Client: The target is a HEPN domain-containing protein from Pseudomonadota.

Target sequence: MTPALEEAHRLLRLALRDQDTFDLLRPLPKASVAALGFHAQQAIEKALKAVCVRRSMEVRRTHDLAALAHALLEDGVALPVSVDEFRTLNPFAVEYRYDDEIASSMTREDLDGLLSPVLSWAKQQLES

Starting antibody Fv: VH: QVQLQQSAAELARPGASVKMSCKASGYTFTNFEIHWIKQRPGQGLEWIGYIDALNDEIEYNQKFRDKTTLTADKSSSTAYMQLSSLTSEDSAVYYCARFDLFRGELDYWGQGTLVTVSA VL: QAVVTQESALTTSPGETVTLTCRSSTGAVRKGRGMNWVQEKPDHLFTGLIGGTNNRVPGVPARFSGSLIGDKAALTITGAQTEDEAIYFCALVTMLYTVFGGGTKLTVL

Here is the predicted structure of the unmutated complex.
């Protein structure tokens, strides 16, 4: 396995650990949408980065998932969800999630609806 | 006011270790990365690595991976860098700098910690 | 990993417009997303000026601007002032690494 492929798989493993944490928290009534959103965002960021590394892309360091998604589109990669859908997760990347106005409308189903397809897509991208 | 206050200069012997600090104030510590940069006299800047205290993500420049350990304490809003197995090549000024992941900016820098390694 | 190259020195006069440039060996600057500009003034005083190639750090004077010119990142000082005499570093900040240029010494006479 090449060094780039090894690094891509490392990032994907880390993304899957965040997904596992999300899945453990999701059925718990006391788990906040902010906590679930943080893990969904972290998982998705690592998944996008894994695909970028797999493709030997140099992109800027960012939590902006829309920027990562745009970079992949420019490299000819089809995405599992829209750039605007990736953007909805940006508020969860930092403690900015303490801004009630940004996080109050998303549900755990909305978050899983983004997380599941993105992680499945990333696995497929690394296998091809 | 955003401020990164670094610890005082260090004088050390070859083979020793030093641990320096970078105390952040004026912003939410866990919303930004802390990057560490080395500047030797008369030379440019070398990137050492970063730490993201929110999720404990750390990356090192490969050159420094066996030389440095980055840590952070959220409760005191302080980042730390430890240099081990010191040699004369480690004599430099070391800076911490804040990186804003949404704006893509290395915006605020500490004043630097001078490390001098002599026999 | 990229090598970032800058002019070693430039001279300007108060009131003039001066442009500093920065290019990477990998061409990452052309894709335009990671260049930072940082000012070093005497006694190791570092201040961020520009991030994301063209975003001015809040509080930085409006005379400083960032842009792309061909395959180079550019820092333009419109109406240079004597206090702008400094060393200016560009930095390429990517997902996996950061690389600094060698710095441009700007003299304002």
């Amino acid at each position: 396995m090449t060094p780039a492929l090894e690094e891509a798989h490392r990032l994907l493993r880390l993304a899957l650990r965040d997904q596992d944490t999300f899945d453990l928290l999701r059925p718990l009534p006391k788990a906040s949408v902010a906590a679930l959103g943080f893990h969904a965002q972290q998982a998705i960021e690592k998944a996008l980065k894994a695909v970028c590394v797999r493709r030997s892309m140099e992109v800027r360091r960012t939590h902006d998932l829309a920027a990562l998604a745009h970079a992949l589109l420019e490299d000819g990669v089809a995405l599992p969800v829209s750039v605007d859908e990736f953007r909805t997760l940006n508020p969860f990347a930092v403690e900015y999630r303490y801004d009630d106005e940004i996080a109050s409308s998303m549900t755990r189903e909305d978050l899983d609806g983004l997380l599941s397809p993105v992680l499945s897509w990333a696995k497929q991208q690394l296998e091809s | 006011q955003v401020q990164l206050q670094q610890s005082a200069a260090e004088l050390a012997r070859p083979g020793a270790s030093v641990k320096m600090s970078c105390k952040a104030s004026g912003y939410t510590f866990t919303n930004f990365e802390i990057h560490w940069i080395k500047q030797r006299p008369g030379q440019g800047l070398e990137w050492i690595g970063y730490i993201d205290a929110l999720n404990d993500e750390i990356e090192y420049n490969q050159k420094f991976r066996d030389k440095t350990t980055l840590t952070a304490d959220k409760s005191s809003s302080t980042a730390y860098m430890q240099l081990s197995s010191l040699t004369s090549e480690d004599s430099a000024v070391y800076y911490c700098a804040r990186f804003d992941l949404f704006r893509g900016e290395l915006d605020y820098w500490g004043q630097g910690t001078l490390v001098t390694v002599s026999a | 990993q990229a090598v970032v190259t800058q002019e070693s020195a430039l001279t300007t006069s108060p009131g003039e417009t001066v442009t500093l440039t920065c290019r990477s060996s990998t061409g990452a600057v052309r894709k335009g997303r990671g260049m930072n500009w940082v000012q070093e003034k005497p006694d190791h005083l570092f201040t961020g000026l520009i991030g994301g190639t063209n975003n001015r750090v809040p509080g930085v004077p409006a005379r400083f601007s960032g842009s792309l010119i061909g395959d180079k990142a550019a820092l333009t000082i419109t109406g240079a002032q004597t206090e702008d005499e400094a060393i200016y570093f560009c930095a390429l900040v990517t997902m996996l690494y950061t690389v600094f240029g060698g710095g441009t010494k700007l003299t304002v006479l």

Consultant: All structures and binding effects here are computed, not measured, and may be mistaken.

Client: Numbering sequentially along each chain, how does heavy F102R with light T94K fare?

Consultant: It ranks lower than the baseline, our starting design. Heavy Phe102 in CDR-H3 rests against target His63, Asp64, Asn90, Ala93 and Val94, while light Thr94 in CDR-L3 only grazes target residues 59 to 61. The mutant has no reliable placement. Trading a well-packed ring for a charge may be costly, but either edit could be responsible.

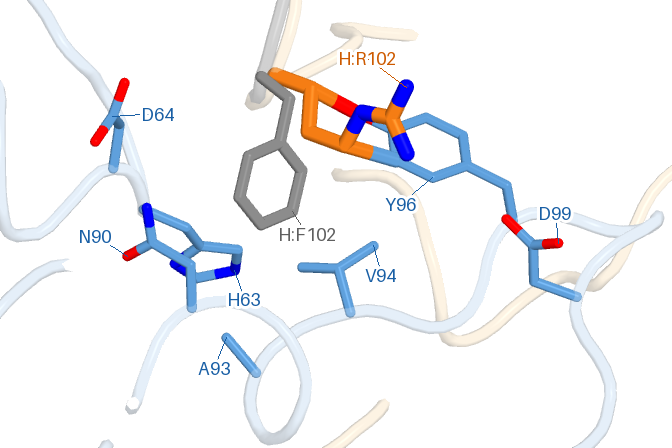
Heavy F102R near target His63, Asp64 and Val94, with the old side chain gray, the new one orange and target residues blue. Dashes in these pictures mark polar contacts in a single prediction; the discussion ignores those that don't recur across predictions.

Client: What about heavy F102E with light M95F?

Consultant: A predicted loss, with the binding mode uncertain. Glutamate replaces the same ring and could repel target Asp64. Meanwhile, light Met95 in CDR-L3, which nestles against target Lys49, Cys52 and Val59, becomes a rigid aromatic. The two effects cannot be separated.

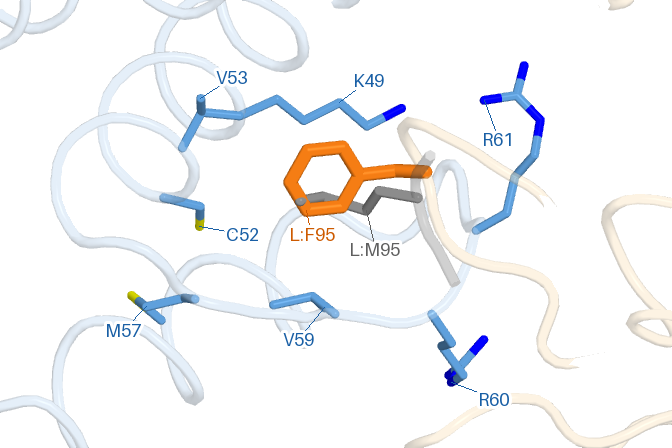
Light M95F beside target Lys49, Cys52, Val53 and Val59.

Client: And light M95Y alone?

Consultant: This mutant ranks lower. Besides its side-chain packing, light Met95 hydrogen-bonds through its backbone to target Val59 and Arg61. No dependable pose emerges with tyrosine, so I can only infer that a bulky ring fits poorly where the backbone sits so close.

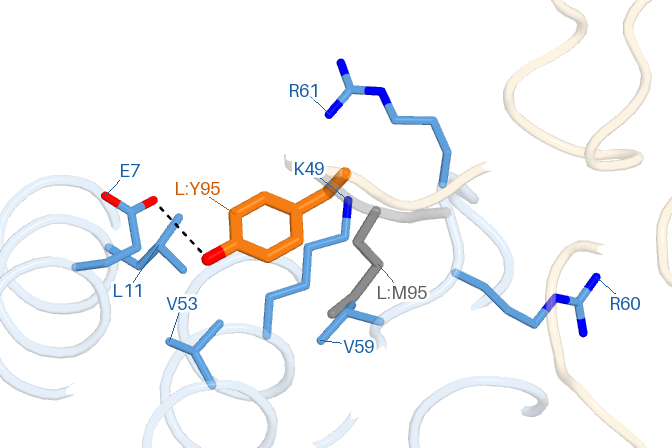
Light M95Y among target Lys49, Val53, Val59 and Arg61.

Client: What does light Y97L do?

Consultant: It brings a predicted loss. Light Tyr97 in CDR-L3 hydrogen-bonds to Glu58, in a target loop. Leucine removes both hydroxyl and ring, and with the complex left unsettled, this mutant cannot say which matters.

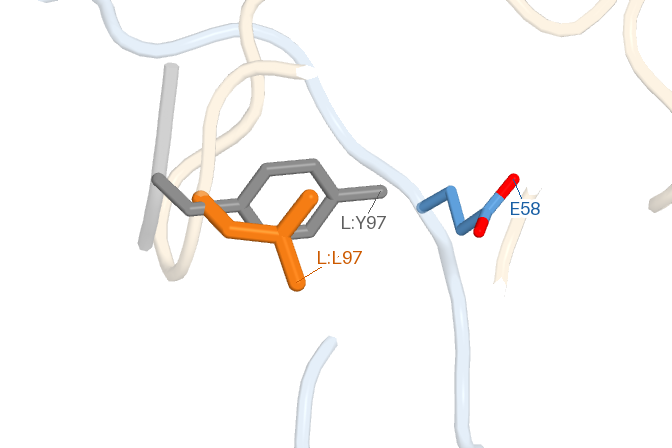
Light Y97L with target Glu58.

Client: How about heavy L101Y?

Consultant: It ranks below the baseline. Heavy Leu101 in CDR-H3 lies along target Arg61, Thr62 and His63, with backbone hydrogen bonds to the latter two. The mutant's position is unclear, but a larger side chain might disturb that close pairing.

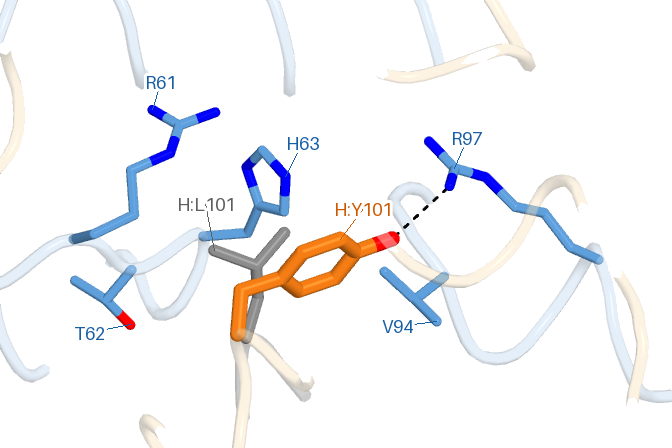
Heavy L101Y next to target Arg61, Thr62 and His63.

Client: What happens with light G32S?

Consultant: A predicted gain, making this the new baseline. Light Gly32 in CDR-L1 has no consistent contact, whereas serine forms a backbone-to-backbone hydrogen bond with target Arg60. Being less flexible than glycine, it may steady the loop in a useful shape. Elsewhere, heavy Leu54 picks up target Glu95, heavy Glu57 loses its salt bridge to target Arg61, and heavy Phe102 leaves target Val94.

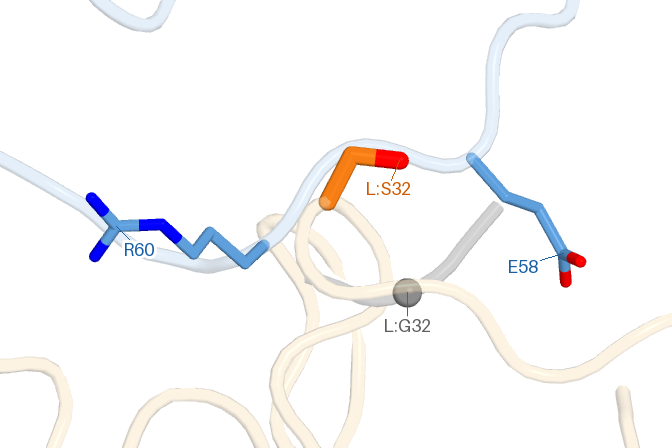
Light G32S near target Glu58 and Arg60, with the old binder laid onto the new pose.

Client: And its neighbor, light K31Y?

Consultant: That ranks lower. Light Lys31 has no persistent hold on the target, and the tyrosine mutant cannot be placed with confidence. The contacts do not explain the drop.

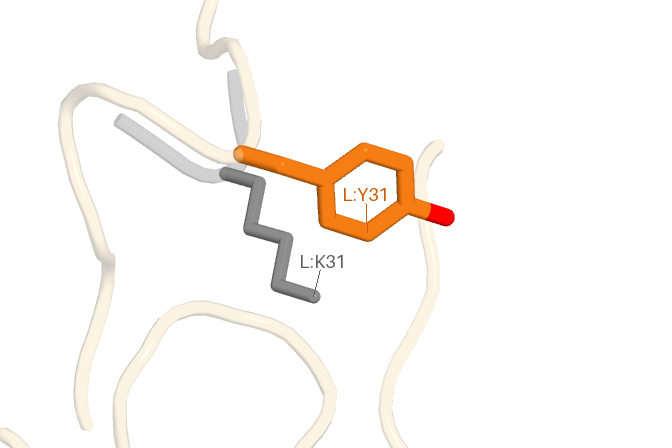
Light K31Y, with no target residue near enough to draw.

Client: What does light Y97F give?

Consultant: Essentially a tie, so the baseline keeps tyrosine. The hydrogen bond to target Glu58 disappears, and phenylalanine leans against that residue instead. Given the predicted loss with leucine, the ring appears to matter more than the hydroxyl.

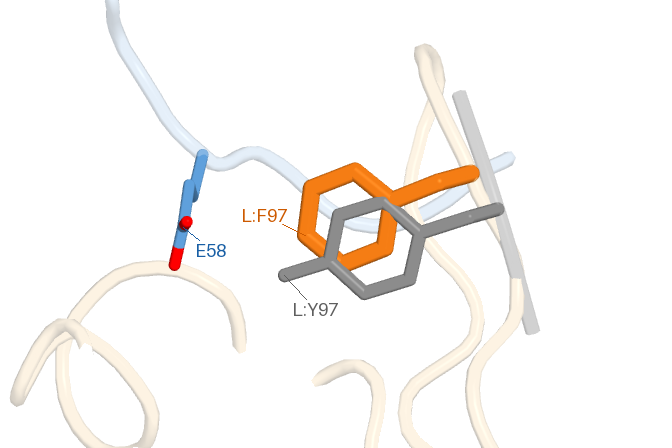
Light Y97F alongside target Glu58.

Client: How does heavy L54I compare?

Consultant: It ranks about level and is not kept. Heavy Leu54 in CDR-H2 touches target Phe38, Val94 and Glu95, while isoleucine retains only Phe38. That hydrophobic contact on a target helix may be the useful one.

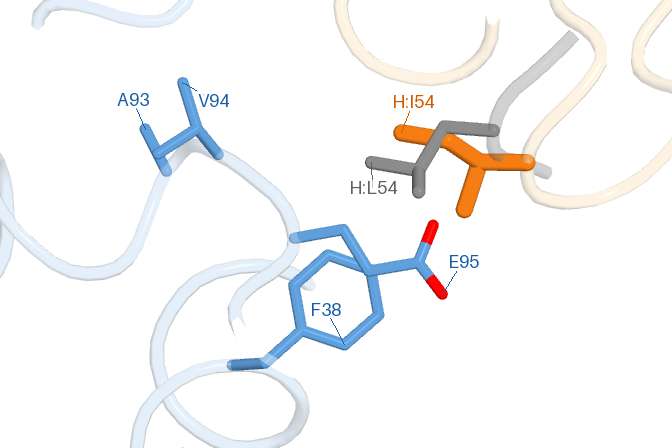
Heavy L54I by target Phe38, Val94 and Glu95.

Client: What about light M95I?

Consultant: This one ranks higher and joins light G32S in the baseline. Isoleucine preserves the backbone hydrogen bonds to target Val59 and Arg61 and the packing on Lys49, but exchanges Cys52 and Val59 packing for Val53. Heavy Glu57 also regains its salt bridge with target Arg61. Compared with the aromatics, a compact, branched side chain seems better suited to this patch of helix, and may favor an extended backbone.

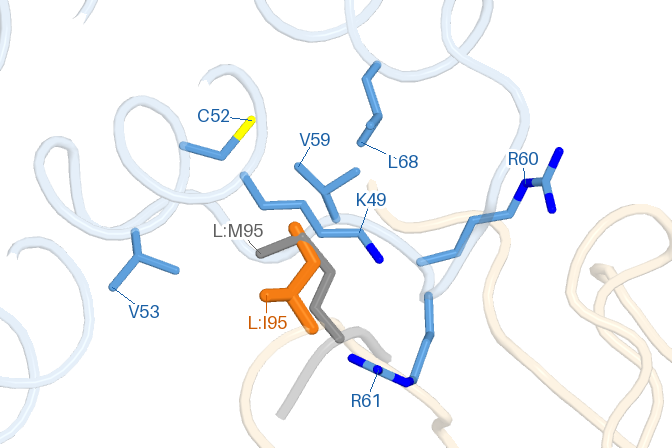
Light M95I amid target Lys49, Cys52, Val53 and Val59.

Client: And light K31L?

Consultant: No real change in rank, so lysine stays. Light Lys31 now just brushes target Glu58. Leucine settles against Glu58 and Val59, and light Tyr97 adds packing on Glu58. However, light Thr26 loses its hydrogen bond to Glu58, and heavy Phe102 slips off target Asp64 and Asn90. These shifts may cancel out.

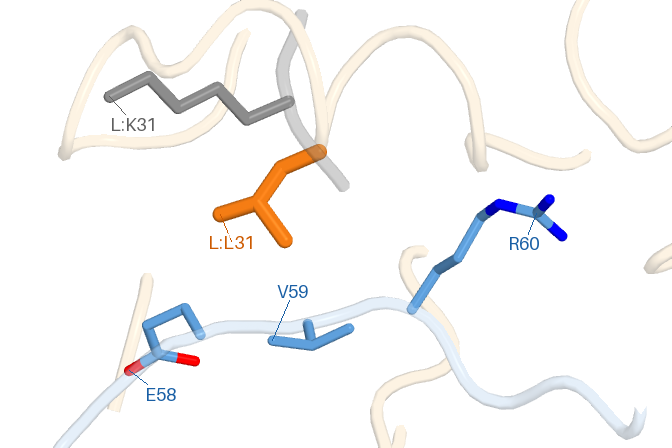
Light K31L near target Glu58, Val59 and Arg60, with the old binder superimposed on the new pose.

Client: How does light T26I do?

Consultant: The prediction is a loss. Light Thr26 in CDR-L1 both touches target Glu58 and hydrogen-bonds to it. Isoleucine keeps the contact but has no hydroxyl to offer the carboxylate, which probably accounts for the drop.

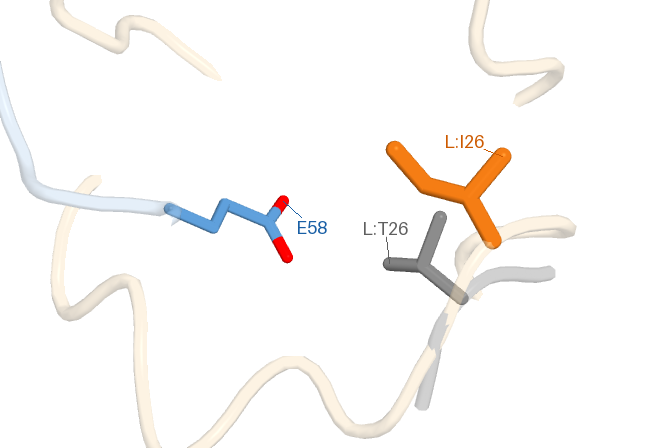
Light T26I facing target Glu58.

Client: What comes of heavy N55R with heavy G104S?

Consultant: A large predicted gain, and both enter the baseline. In CDR-H2, heavy Asn55 hydrogen-bonds only to target Gln42. Arginine reaches farther, lying against target Phe38, Gln42 and His63 and hydrogen-bonding to Gln42, His63 and the Ala93 backbone. Its long stem and polar tip seem well matched to this mixed surface.

In CDR-H3, heavy Gly104 scarcely reaches target Arg60, whereas serine hydrogen-bonds to it and to the Arg61 backbone. Light Thr94 and Ile95 also gain packing on that target loop. Heavy Glu33 loses packing on target Arg61, heavy Glu57 its salt bridge there, and light Leu96 its contact with target Glu7. Since the edits arrive together, neither can take the credit alone.

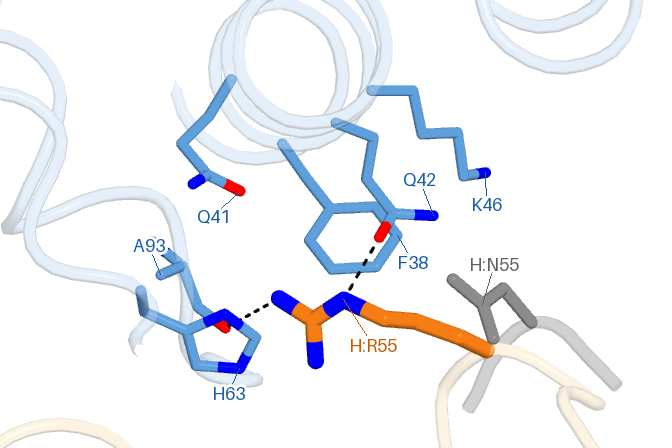
Heavy N55R among target Phe38, Gln42, His63 and Ala93.

Client: What about light V93Q?

Consultant: The ranking holds roughly steady, and valine stays. Light Val93 in CDR-L3 rests on target Arg61 and pairs with its backbone. Glutamine still hydrogen-bonds to that backbone but gives up the packing, as does heavy Phe99. Smaller contacts shuffle around light Thr94 and Leu96, with no net predicted benefit.

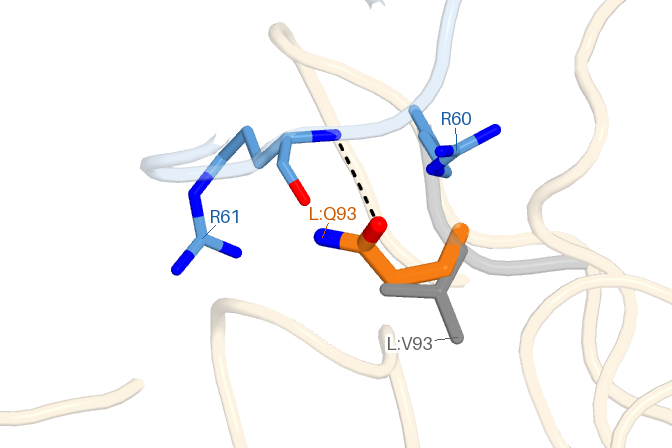
Light V93Q beside target Arg60 and Arg61.

Client: And light T94R?

Consultant: It ranks lower. Like light Thr94, arginine sits against target Glu58 and Val59, and it adds a salt bridge to Glu58. But light Thr26 loses its hydrogen bond to Glu58, light Ala28 its packing there, and light Val93 its packing on target Arg61, despite some new contacts elsewhere. A long, positive side chain may displace existing partners, which would also fit the earlier mutant containing light T94K.

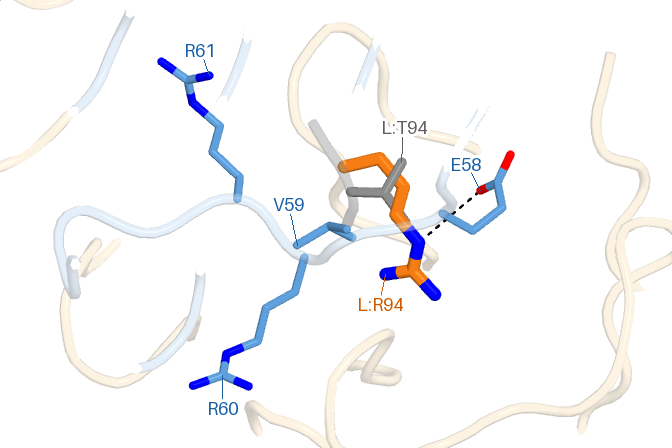
Light T94R with target Glu58, Val59, Arg60 and Arg61.

Client: Which design is best overall?

Consultant: The one carrying heavy N55R and G104S with light G32S and M95I. It ranks far higher than the start, and its predicted interface is confident.

Final sequence: VH: QVQLQQSAAELARPGASVKMSCKASGYTFTNFEIHWIKQRPGQGLEWIGYIDALRDEIEYNQKFRDKTTLTADKSSSTAYMQLSSLTSEDSAVYYCARFDLFRSELDYWGQGTLVTVSA VL: QAVVTQESALTTSPGETVTLTCRSSTGAVRKSRGMNWVQEKPDHLFTGLIGGTNNRVPGVPARFSGSLIGDKAALTITGAQTEDEAIYFCALVTILYTVFGGGTKLTVL

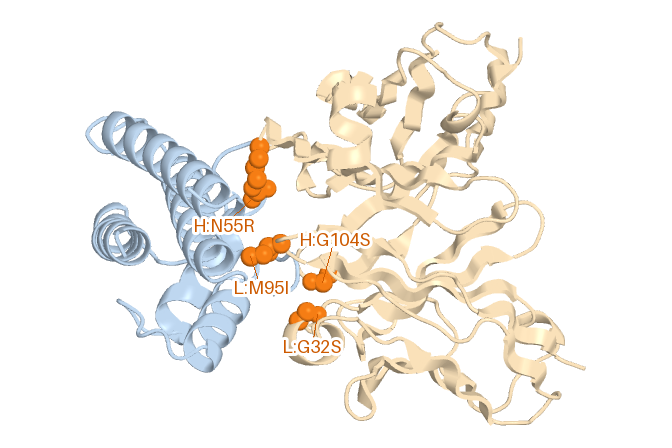
The whole final complex, with the target pale blue, the binder pale orange and side chains that differ from the start as orange spheres.

Client: So what does this target want from a binder?

Consultant: The predictions favor a close grip on the target loop from Glu58 to His63, much of it through backbone hydrogen bonds from light Ser32, Val93 and Ile95 and heavy Leu101. Target Arg61 is central, held by a salt bridge from heavy Glu33, a hydrogen bond from heavy Tyr50 and packing from heavy Phe99. Target Glu58 is best served by a hydroxyl at light 26 and an aromatic ring at light 97.

On the helices, the predictions favor compact aliphatic side chains at light 95, against target Lys49 and Val53, and at heavy 54, against target Phe38. They also favor heavy Arg55, reaching target Gln42 and His63, together with heavy Ser104 at target Arg60. Heavy Phe102 is worth keeping, though it is never changed alone.

They disfavor tyrosine at light 31, light 95 and heavy 101, and long positive side chains at light 94, where even a new salt bridge comes with a predicted loss.